# Nanobody replacements at a thioredoxin interface

The target is thiol reductase thioredoxin from Paenibacillus.

Target sequence: MKKLSSASEFEREIQGDQTAVVKFYADWCPDCKRLDQHFGQIISEYPTFNFYDVNVEELVDVAEGQDVRGIPSLLVFRNGQKVAHLHSANLKTPQQARDFLNTL

Starting nanobody, numbered sequentially along the chain: QVQLQESGGGLVQPGGSLRLSCAASGSDDRIIAMGWYRQAPGKQREQVATIYLSGSTTYADSVKGRFTISRDNAKNTVYLQMNSLKPEDTAVYYCNAVSLTPGGELYRSWGQGTQVTVSS

Computed backbone of the complex, before any changes:
Amino acid sequence: MKKLSSASEFEREIQGDQTAVVKFYADWCPDCKRLDQHFGQIISEYPTFNFYDVNVEELVDVAEGQDVRGIPSLLVFRNGQKVAHLHSANLKTPQQARDFLNTL
Amino acid sequence: QVQLQESGGGLVQPGGSLRLSCAASGSDDRIIAMGWYRQAPGKQREQVATIYLSGSTTYADSVKGRFTISRDNAKNTVYLQMNSLKPEDTAVYYCNAVSLTPGGELYRSWGQGTQVTVSS
């Protein structure tokens, strides 16, 4: 999983036709830390997806521009277009992440 | 929720200077960006300047070189130094902040606004 460190890098990485899954987080976030304990396994279950994360404190404008209202969130892109968005209210367990990714 | 209070607006002649202040209070939520927007009568609110938790800054093209945003972390206060003021800078200036709750919710707060009038 690759951390995106600039808005330019974010814009470049979402342009491909492969499914890009972007996790929005902050370092102090307890729900983010709980999800991270399981996320390595989740990534291994979807080898055709490209996984990225974005620290919302570093890339505030990216988070707001994509309508991220809470963390953690999973946003999915193809060809520069957001095709799915899992809000933090529906991302409390690893199984909720799997259920979401299975719809893609 | 984070509360914001602006001060420092007023009437000034073209070419003059003003310094706006905005103090944040009322919450322990983590402020990750603070800044200034402005709205002239009949126009949409526009971004003027933002300072991020990292210390980096952004400015609208129309104010670059004339306005400087800064922050006093000890006082939870941001400042907008406005130099070489022009009549087109006349607007209500709104402080704003982006915050994160301990539960991970992102929200934006706005001040009441302070009037800046640049007129001869």

All structures and binding effects described here were computed, and none were measured.

## CDR3 and the target's helix and loops

Trial 1, V98H+R108Y, was predicted to bind far more weakly than the starting design. In the binder's CDR3, V98 had rested against target V60, and R108 had formed a salt bridge with target E64 on the same helix. The variant could not be placed reliably. Histidine is larger and more polar than valine, and tyrosine has no positive charge, so either could have been responsible.

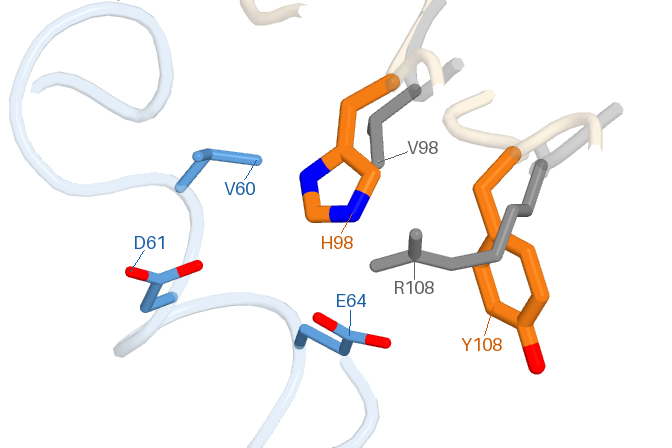
V98H+R108Y near target V60, D61 and E64, with old side chains in gray, new ones in orange and target residues in blue. Here and below, any dashes link polar atoms that lie close in one sampled model; the text follows the consensus of the predictions, so the two can differ.

Trial 2, I32L+T101S+G104M, outperformed the start in silico and became the current lead. Binder G104 had offered only a backbone hydrogen bond to target I71. Methionine kept that bond and laid its flexible, nonpolar side chain against target W28, C29 and I71. L32 in CDR1 met target E57 and V60 as isoleucine had, while S101 gave up a faint contact with target W28. The added packing was the likeliest source of the gain, though it was not tested alone.

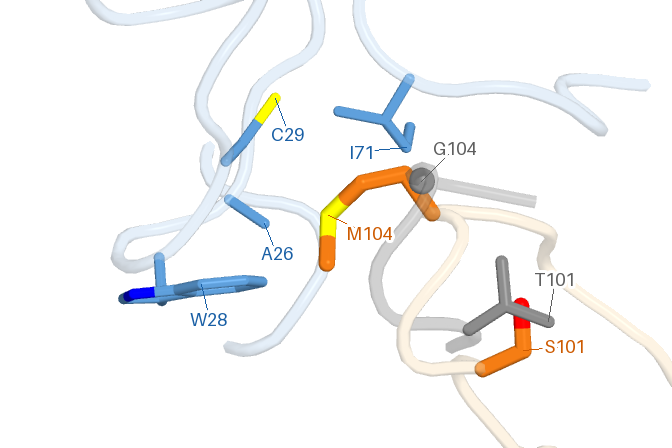
G104M+T101S with target A26, W28, C29 and I71.

In trial 3, V98A+L106T gave a much poorer predicted binder than the current lead. Binder V98 had touched target V60 and E64, while L106 had lain along target R69 and hydrogen-bonded to it through the backbone. Both replacements removed nonpolar surface, which may explain why no dependable complex emerged.

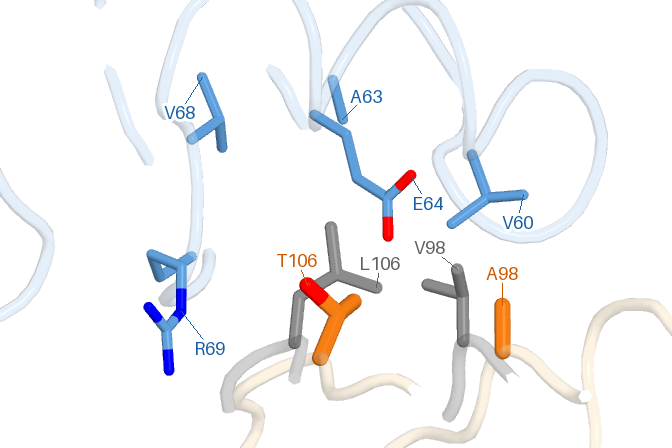
V98A+L106T with target V60, A63, E64, V68 and R69.

## The rim of the interface

Trial 4, D29A+S99A+S101T, was predicted to be tolerated, with essentially no change, and was not kept. None of these binder positions, in CDR1 and CDR3, held a lasting target contact before or after. Binder R108 settled against target E64, to no evident benefit.

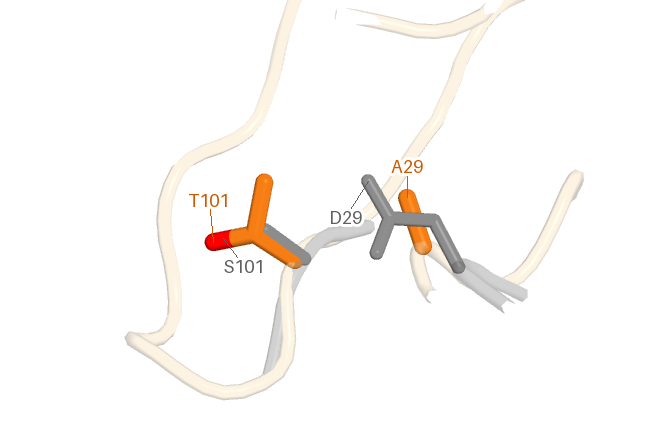
D29A+S101T, with no target residue near enough to draw.

Trial 5, S54N+S99A, was predicted to bind more tightly and became the current lead. Neither binder position 54 in CDR2 nor position 99 engaged the target with its old or new side chain, so contacts did not explain the gain. S99A had also been part of the neutral trial 4, which hinted at S54N without establishing its role.

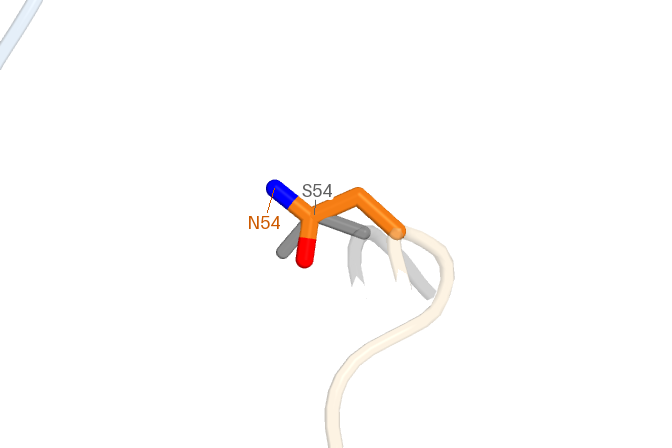
S54N, with no target residue close enough to show.

With A33S+T58A, trial 6 performed about as well as the current lead in silico, and the lead stayed. Binder position 33 in CDR1 only grazed target V60, whether alanine or serine, and position 58 in CDR2 stayed clear of the target.

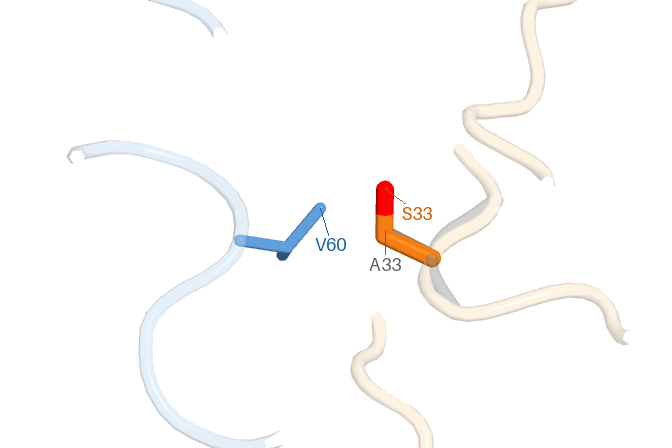
A33S beside target V60.

## Side chains across the middle of the interface

Trial 7, L100Y+L106N+R108K, was predicted to be severely damaging. Binder L100 had lightly brushed target A26, V56, E57 and I71. L106 had lain against target A63 and R69, and R108 had paired with target E64. No credible binding arrangement remained. Tyrosine may have crowded the space at 100, asparagine made 106 polar, and lysine shortened the reach of 108, but these effects could not be separated.

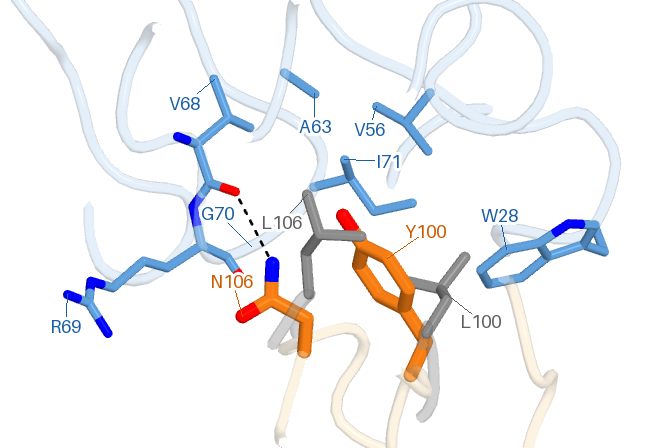
L100Y+L106N with target W28, V56, A63, V68, R69, G70 and I71.

Trial 8, L32K+L106N, underperformed the current lead by a wide margin in silico. Binder L32 had covered target E57 and V60, and L106 had covered target A63 and R69. Lysine might in principle pair with the glutamate, but it would also bring a charge next to the valine. The variant's position on the target was uncertain, plausibly because both leucines had given way to polar residues.

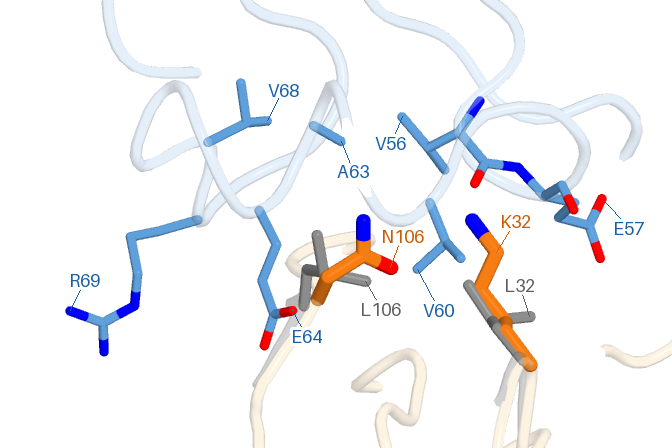
L32K+L106N laid onto the earlier design's pose, with target V56, E57, V60, A63, E64, V68 and R69.

For trial 9, R30L+R108K, predicted binding was far weaker. Binder R30 in CDR1 had leaned on target W28 and formed a salt bridge with target E57. Leucine touched both but could not pair with the charge, whereas K108 kept the bridge to target E64. The lost E57 bridge was the more visible cause, although lysine may also have been an imperfect substitute for arginine.

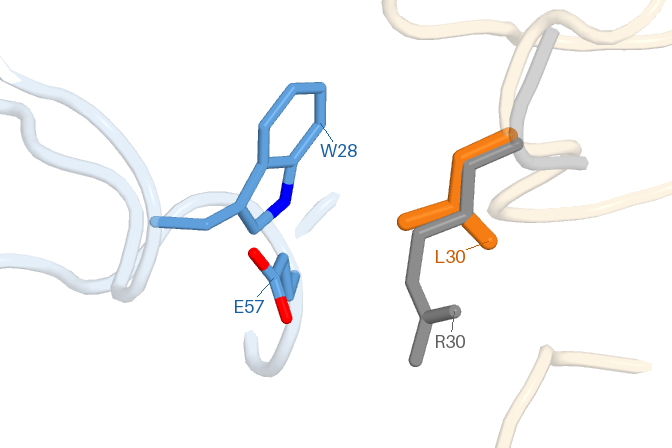
R30L with target W28 and E57.

Trial 10, R30K+V98T+L106Y, was a far poorer predicted binder. Binder R30's contacts with target W28 and E57, V98's with target V60, and L106's with target A63 and R69 gave way to a complex too uncertain to read. Conservative-looking replacements can still matter: lysine lacks arginine's flat guanidinium group, which stacks well on tryptophan, and threonine swaps one of valine's methyls for a hydroxyl. The bulky tyrosine was an equally plausible cause.

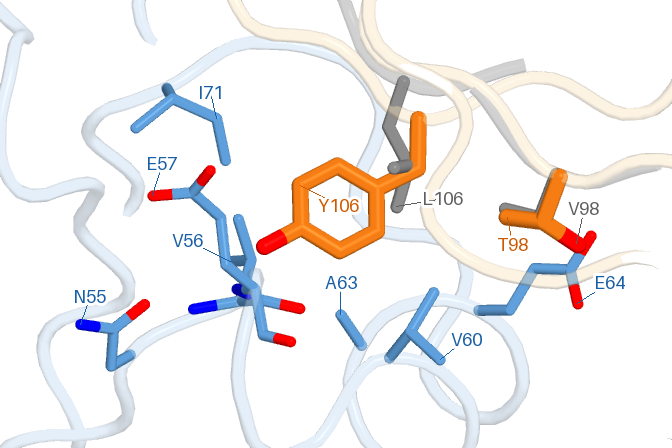
V98T+L106Y overlaid on the earlier design's pose, with target N55, V56, E57, V60, A63, E64 and I71.

In trial 11, V98K+L100K was predicted to be highly damaging, and no trustworthy placement was found. Binder V98 had sat on target V60, and L100 near target A26, V56, E57 and I71. Despite the acidic residues nearby, this patch is largely nonpolar, and burying lysines there was probably costly.

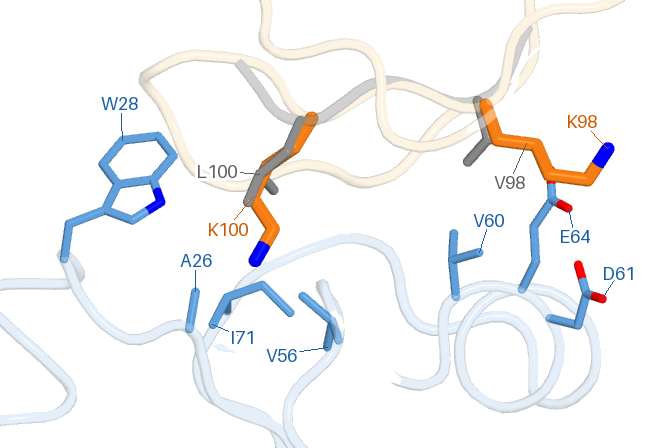
V98K+L100K superimposed on the earlier design's pose, with target A26, W28, V56, V60, D61, E64 and I71.

Trial 12, Y52V+P102S, was predicted to bind much more weakly. Binder Y52 in CDR2 had rested on target V60 and D61 and hydrogen-bonded to D61. Valine, short and without a hydroxyl, reached only V60. Binder L106 also lost target A63, and new contacts by binder R30, L32 and L100 did not compensate. Position 102 made no persistent contact, but removing its proline could have loosened CDR3, so the tyrosine was only the leading suspect.

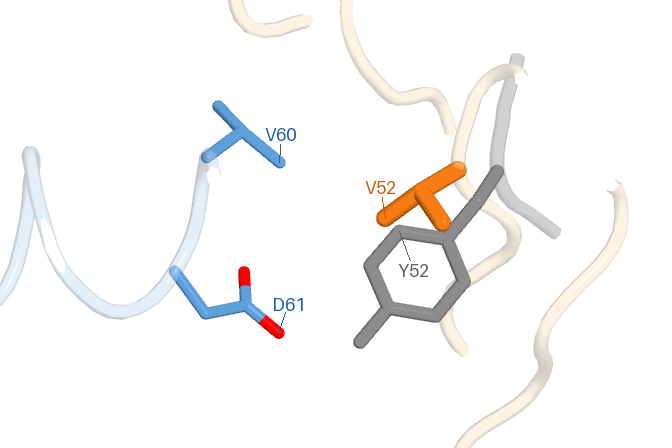
Y52V with target V60 and D61.

## Around the target's W28 and E57

Trial 13, D29A+G103R, was predicted to be advantageous and became the current lead. Neither binder position held the target before or after, but nearby packing increased: binder R30 against target E57, L32 against target V56, and L100 against target I71. Those same contacts had appeared in trial 12, so they were an incomplete explanation. Both replacements made the binder more positive, which may have suited this acidic surface.

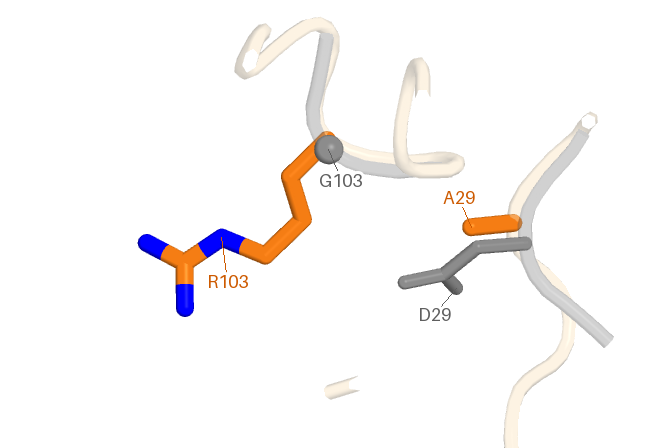
D29A+G103R, with no target residue within drawing range.

Trial 14, L32N+S101N, underperformed the current lead in silico. Binder L32 had spanned target V56, E57 and V60, and asparagine lost V56. Binder R30 lay less closely against target E57, while L100 moved up to it. Position 101 skimmed target W28 either way. A polar amide at 32 probably suited the target's valines less well than leucine did.

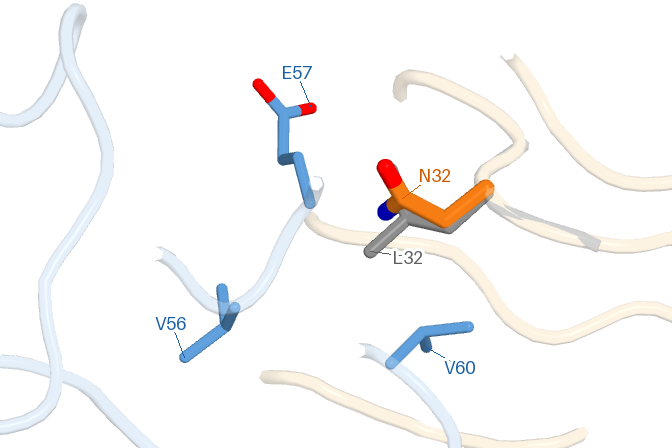
L32N with target V56, E57 and V60.

With A99V+M104G, trial 15 gave a poorer predicted binder. Binder G104 kept the backbone hydrogen bond to target I71 but lost methionine's packing against target W28, C29 and I71. Position 99 stayed off the target. Together with trial 2, this supported a contribution from the methionine side chain, though A99V could not be ruled out.

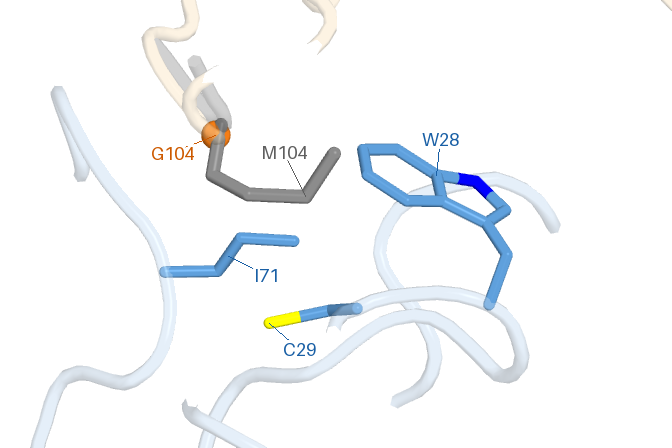
M104G with target W28, C29 and I71.

Trial 16, Y52I+M104W+R108N, was predicted to bind far more weakly. Binder I52 kept target V60 but lost D61, as valine had. N108 offered target E64 a hydrogen bond in place of the salt bridge. W104 lay against target A26, W28, C29 and P30, keeping the backbone bond to I71 but not the side-chain packing there. Binder V98 gained target E64, L106 traded target A63 for V68, and L100 lost target W28. The weakened polar pairings could have caused the drop, leaving tryptophan's own effect unresolved.

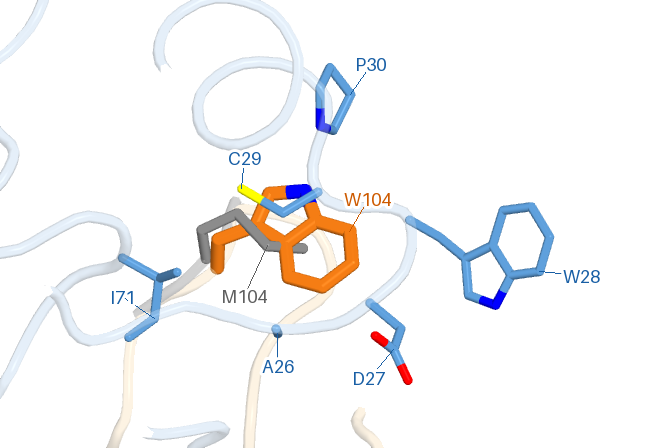
M104W with target A26, D27, W28, C29, P30 and I71.

## What this target wants from a binder

The best design came from trial 13 and carried D29A+I32L+S54N+S99A+T101S+G103R+M104 in place of G104. It was predicted to bind far more tightly than the start, with a confidently modelled interface.

Final sequence: QVQLQESGGGLVQPGGSLRLSCAASGSDARILAMGWYRQAPGKQREQVATIYLNGSTTYADSVKGRFTISRDNAKNTVYLQMNSLKPEDTAVYYCNAVALSPRMELYRSWGQGTQVTVSS

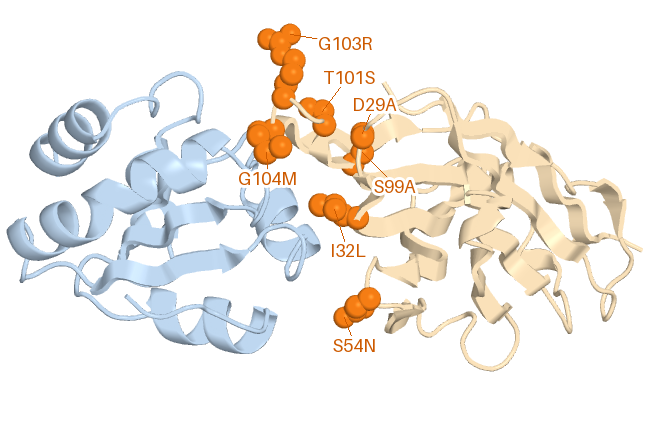
The whole final complex, with the target in pale blue, the binder in pale orange and side chains that differ from the start as orange spheres.

The predictions favored a nonpolar center. Binder L32 and V98 covered target V60, with L32 also reaching V56. Binder L100 and M104 met target W28 and I71, and L106 met target A63 and R69. Backbone hydrogen bonds from binder 104 and 106 to target I71 and R69 held CDR3 along that loop.

Around this center, they favored long side chains able to pair with the target's acids: binder R30 for E57, Y52 for D61 and R108 for E64. Binder L53 also rested against target E57. Positions at the rim, such as 29, 54, 99 and 103, accepted changes, though the gains there had no clear structural explanation.

Since every trial combined replacements, these preferences are inferences. The predictions argued against polar or charged residues at binder positions 32, 98, 100 and 106, against shrinking 98 or 104, and against bulky rings at 98, 100 and 106. They also disfavored aliphatic residues at 52 and replacing R30 or R108, even with lysine.